A minibinder against a DUF7768 domain, substitution by substitution

The target was a DUF7768 domain-containing protein: MKKVYICSPYRPTGQNPEAERKRNVEKAQTACRLAIDAGYLPLAPHLYFTQMLNDDELFERFLGMAYGSLWLDEADEMWVIGTELSDGMKQELEYARKKNIPVTMKKV

The starting design was a 65-residue minibinder: NKIEESDDDDDESDFFDRFFDKKIKELEKAFKKAKKQGGKNKERYKRMYKIVMKVFDKLKKNLQN

Here is the predicted structure of the unmutated complex.
Amino acid sequence: MKKVYICSPYRPTGQNPEAERKRNVEKAQTACRLAIDAGYLPLAPHLYFTQMLNDDELFERFLGMAYGSLWLDEADEMWVIGTELSDGMKQELEYARKKNIPVTMKKV
Amino acid sequence: NKIEESDDDDDESDFFDRFFDKKIKELEKAFKKAKKQGGKNKERYKRMYKIVMKVFDKLKKNLQN
């Protein structure tokens, strides 16, 4: 079974952070459902680790990033969700390119 | 016609290293502050710091093969 890493925004950057975070989570969930329907195992670290780690606490945010990077290292493919890339998404994309992990842009 | 074939030189090839170097500096500064303050969070932050640094080192090594 192929594993696909869901590279998507999580942290709000705009004027309505609660609505933006909710929308970001919903888009990531939709991408995971598309992956499941296509026969993939979706890896979405920001949907998972943010449930146990407080992303507003520096050490917990970096720990979540570290765990997410281990999942990216296990991925067979990456799906990039959306067109505006955060610095974290740019890092993930660059890692995938350097490891020759196939990248697909997905609109959800 | 040739303009559309931009060099595939990865001008962002160093973004990975700069991103992690920046994060390492932020983490070291925060850990130094937590260590100086002491208390119950010192040991927890020490453990988190070690895990994060170990993972970042692994990722850098993975790219070097």

The site was a mostly helical surface of the target. At one end were the nonpolar side chains of F59, F62 and L63, followed by A66, S69, L70 and D73. Alongside ran another helical stretch bearing Q91, E94, Y95, K98 and K99. The binder laid two helices across this surface. Nothing here was measured at the bench: all structures and all changes in binding were computed.

We begin with L59→Y, in the binder's second helix, where the leucine rested against the target's S69 and Y95. The result was a predicted loss. No reliable bound arrangement emerged, so new contacts could not be read, though a rigid ring may have been too bulky here.

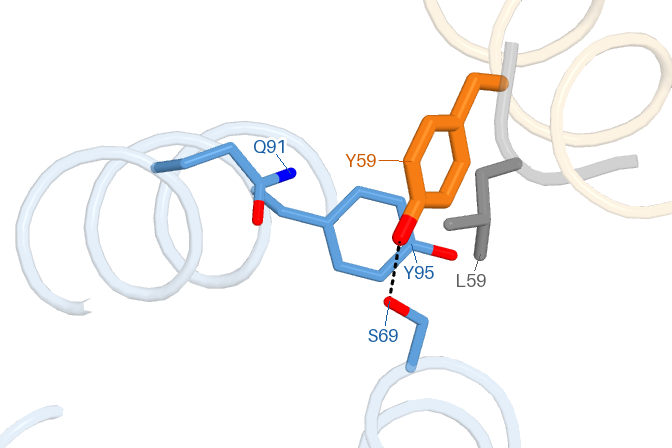
L59→Y near the target's S69, Q91 and Y95, with the old side chain in gray, the new one in orange and target residues in blue. The close-ups each come from a single predicted structure, whose polar contacts are dashed; the discussion ignores those that don't recur across predictions.

The next design paired F19→K with M48→L. F19, in the first helix, lay against the target's M65, D87, G88 and Q91, while M48, in the second, met its F59, E60 and L63. This pair was predicted to bind more weakly, and its placement was uncertain. Trading a packed ring for a charge could be costly, but the two effects could not be separated.

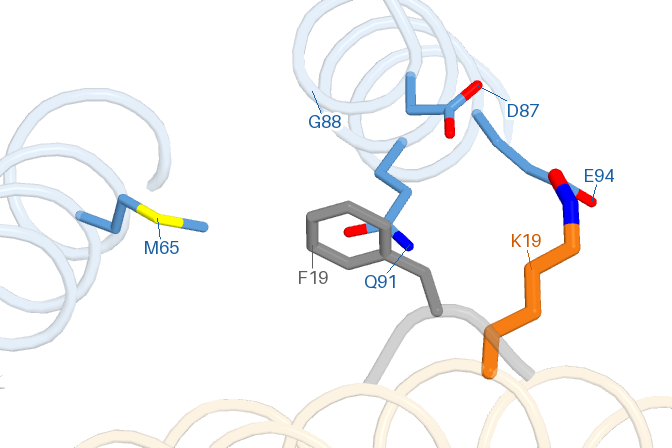
F19→K with the target's M65, D87, G88, Q91 and E94.

L59→F put phenylalanine in place of the leucine touching the target's S69 and Y95. Predicted binding fell, again without a dependable structure. Phenylalanine lacks tyrosine's hydroxyl, so the ring itself seemed the likelier difficulty.

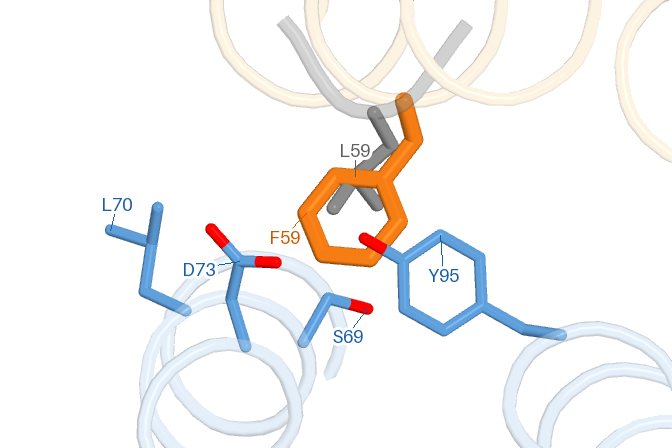
L59→F with the target's S69, L70, D73 and Y95.

Near the end of the binder's second helix, L63→I altered a leucine that leaned on the target's Y95, K98 and K99. Predicted binding was essentially unchanged, and the starting design remained the current lead. Isoleucine reached the same partners, suggesting that either isomer could cover the tyrosine ring and the nonpolar stems of the lysines.

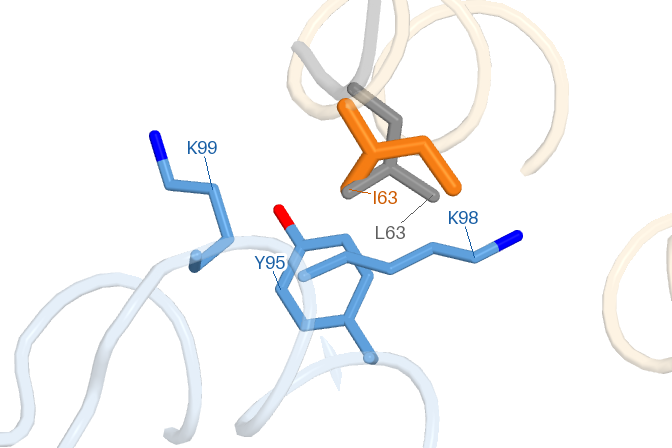
L63→I with the target's Y95, K98 and K99.

E26→L replaced a first-helix glutamate lying against the target's F62. It brought a predicted gain and became the current lead. Leucine kept that contact, and probably suited the aromatic face better than a carboxylate that prefers water. Elsewhere, the binder's K23 gained a hydrogen bond to the target's Q91, and its F15 exchanged the target's K90 for E94 and K98. The binder's E12 no longer sat near the like-charged target E94, although S13 gave up a backbone hydrogen bond to that residue.

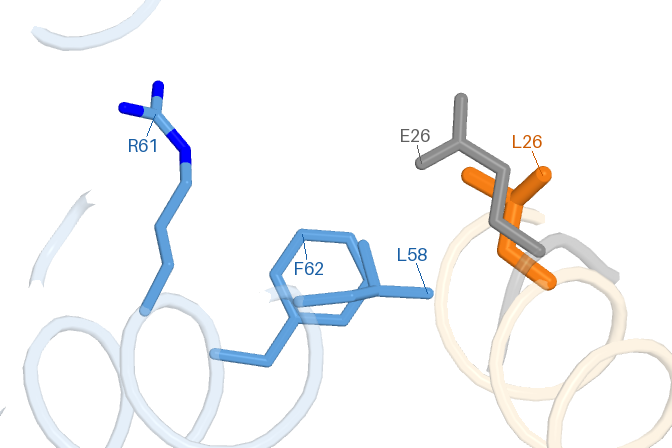
E26→L with the target's L58, R61 and F62.

Next came F16→V in the first helix. F16 had originally touched the target's Q91, E94 and Y95, but in the current lead it had no consistent partner. The design was predicted to bind more tightly, and the valine was carried forward alongside L26. Valine made no lasting contact either, so the contacts did not explain the gain.

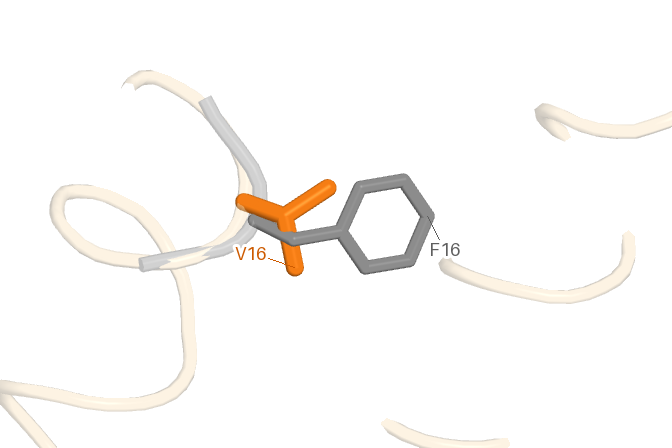
F16→V, with no target residue near enough to draw.

L59→M changed a binder leucine that by now nestled among the target's S69, L70, D73 and Y95. The predicted loss was large. Methionine retained S69 and Y95 but missed L70 and D73, and the binder's K58 also came away from L70. A flexible, unbranched chain apparently filled this space less well than leucine's forked tip.

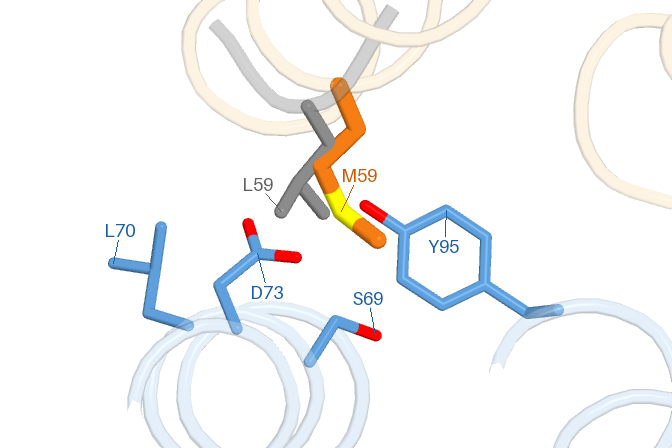
L59→M with the target's S69, L70, D73 and Y95.

L59→F was then revisited on the current lead, replacing the leucine between those same target residues. The model predicted weaker binding. The ring touched only S69 and Y95, and the binder shifted, its F15 leaving the target's E94, Y95 and K98 for D87 and K90. The ring may have fitted only by displacing the binder.

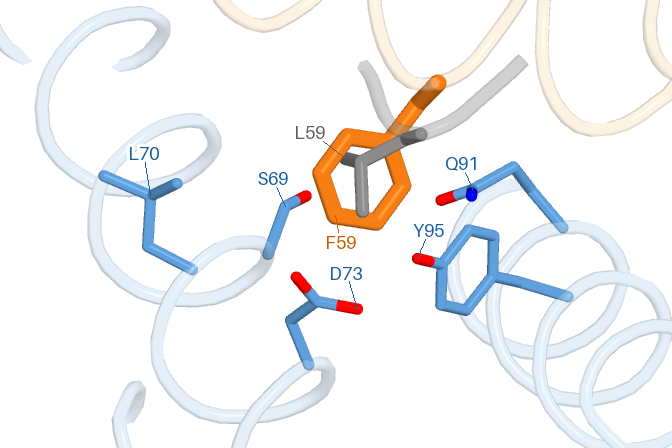
L59→F with the target's S69, L70, D73, Q91 and Y95, the old binder overlaid on the new position.

D11→N removed a charge from a first-helix residue that only grazed the target's K98. This made no appreciable difference to predicted binding and was not kept. Asparagine brushed K98 just as lightly, so the charge probably contributed little.

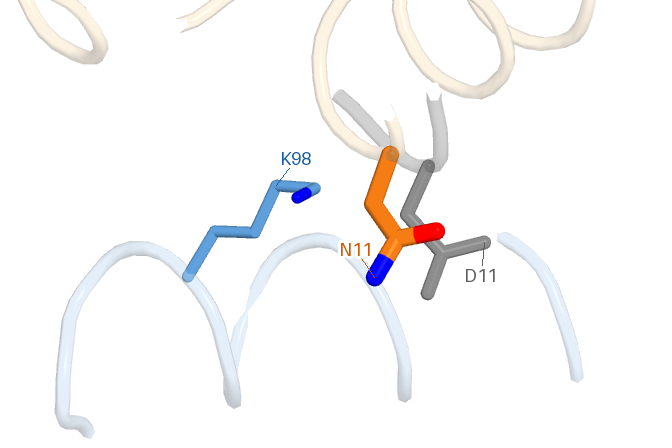
D11→N with the target's K98.

The following design combined F15→V and L26→S, both in the first helix. F15 had covered the target's E94, Y95 and K98, and L26 its F62. Predicted binding dropped sharply. Valine scarcely reached E94, serine scarcely reached F62, and the salt bridge from the binder's R18 to the target's E94 disappeared. Shrinking both side chains presumably uncovered two patches at once, though their shares of the loss were unknown.

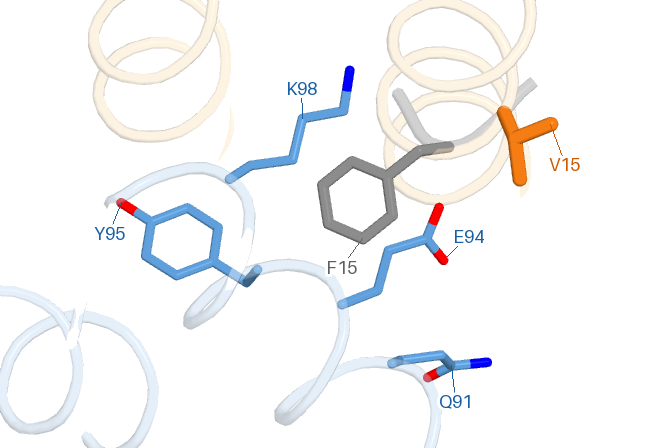
F15→V with the target's Q91, E94, Y95 and K98.

Y45→N replaced a second-helix tyrosine resting on the target's F59. A predicted loss followed. Asparagine still touched F59, but a small polar amide likely made a poorer partner than another ring. Farther away, the R18 salt bridge broke and the binder's F15 left the target's Y95.

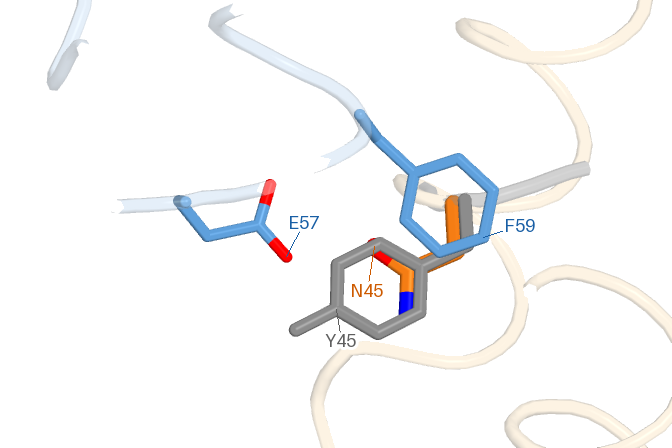
Y45→N with the target's E57 and F59.

V55→I and D57→E arrived together in the binder's second helix. V55 sat on the target's A66 and L70, while D57 had no regular partner. This design was predicted to bind more tightly and took over as the current lead, with both substitutions retained. Isoleucine kept the old contacts and added the target's Y67, and the binder's V52 picked up A66. The new glutamate stayed out of steady contact. Fuller nonpolar packing was a plausible explanation, but neither substitution was tried alone.

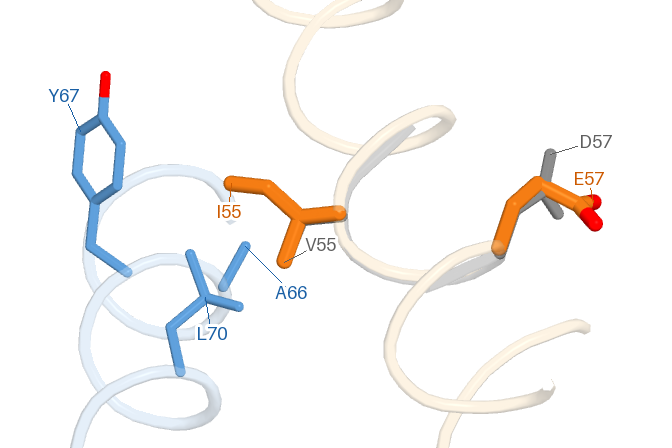
V55→I and D57→E with the target's A66, Y67 and L70.

Farther along that helix, N62→D changed an asparagine that hydrogen-bonded to the target's D73. Binding was predicted to weaken. The hydrogen bond gave way to two neighboring negative charges, so the loss of a donor and the added repulsion probably both mattered.

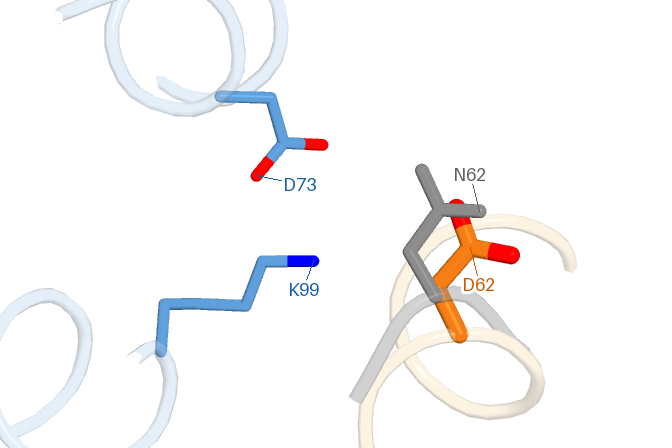
N62→D with the target's D73 and K99.

M48→L was next made by itself, at a binder methionine spanning the target's F59 and E60. It gave a predicted loss. Leucine held F59 but not E60, and the binder's I51 lost the target's Y67. Methionine's longer reach seemed useful here.

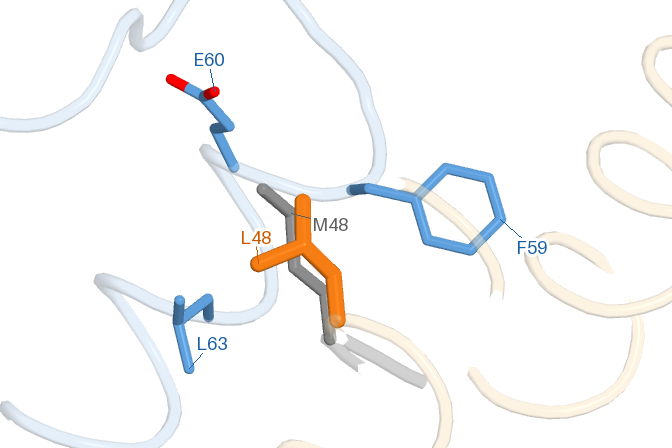
M48→L with the target's F59, E60 and L63.

L59→M returned on the current lead, where the leucine still met the target's S69, L70, D73 and Y95. This design was predicted to bind more weakly. As before, methionine let go of L70 and D73, which strengthened the inference that this space selected for shape as well as nonpolar character.

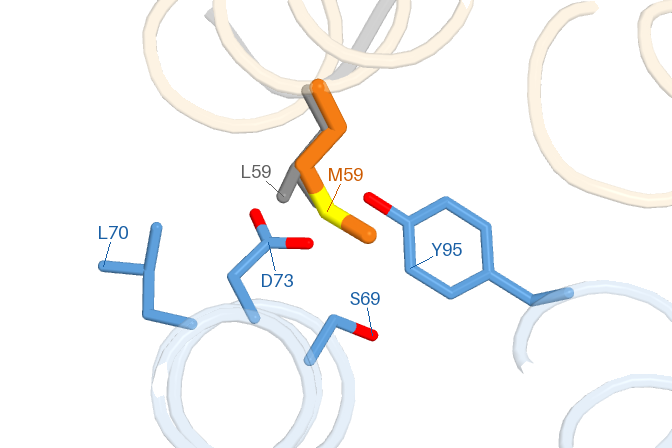
L59→M in the I55 background, with the target's S69, L70, D73 and Y95.

Another design joined M48→L to L63→V. The binder's M48 touched the target's F59 and E60, and its L63 touched Y95 and K99. Together they produced a large predicted loss. L48 again missed E60, while V63 kept both partners. Because M48→L alone had cost less on the same lead, valine probably added to the damage, perhaps by covering those partners less fully than leucine or isoleucine.

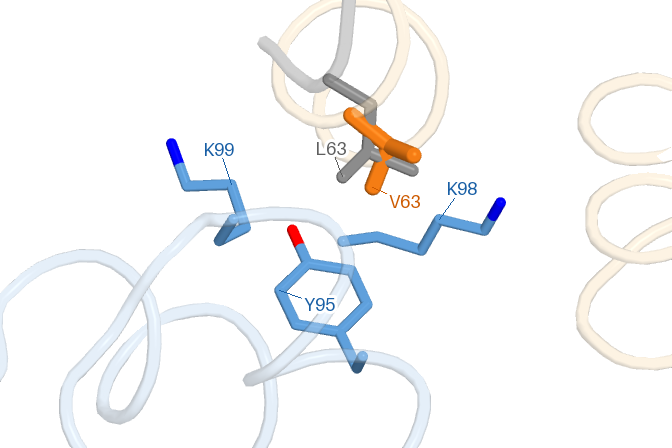
L63→V with the target's Y95, K98 and K99.

D9→S altered an aspartate early in the first helix that had no stable contact with the target. Predicted binding stayed about level, and the current lead stood. Serine found no partner either, consistent with a position outside the interface.

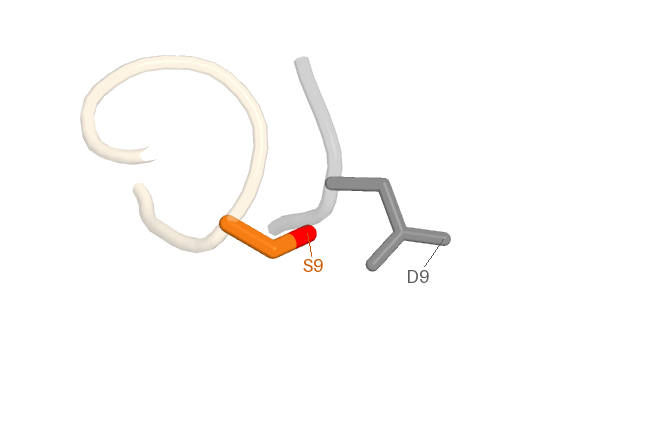
D9→S, with no target residue close enough to show.

The best design overall therefore carried F16→V, E26→L, V55→I and D57→E. It was predicted to bind far more tightly than the start, with a confidently modelled interface. Its sequence was: NKIEESDDDDDESDFVDRFFDKKIKLLEKAFKKAKKQGGKNKERYKRMYKIVMKIFEKLKKNLQN

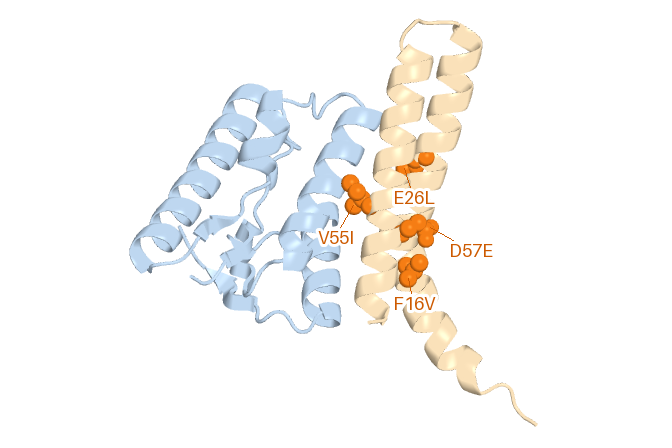
The final complex, with the target in pale blue, the binder in pale orange and the substituted side chains as orange spheres.

So what did this target want? The predictions favored nonpolar cover along both binder helices. Around the target's F59 and F62, that meant leucine at binder position 26, supported by L27, an aromatic ring at 45 and methionine at 48. Over the target's A66, Y67 and L70 they favored isoleucine at 55, and against its Y95 phenylalanines at 15 and 19, although those three positions were changed only in pairs with others. The clearest preference was for leucine at binder position 59, while 63 accepted leucine or isoleucine. Polar partners completed the modelled interface: the binder's N62 and K23 hydrogen-bonded to the target's D73 and Q91, and its R18 and E12 paired with E94 and K98.

The predictions argued against rings or methionine at binder position 59, leucine at 48, a negative charge facing the target's D73, and small or polar replacements for the side chains covering its aromatic residues. At the binder's margin, they favored valine over phenylalanine at 16 and were indifferent to removing the charge at 9 or 11.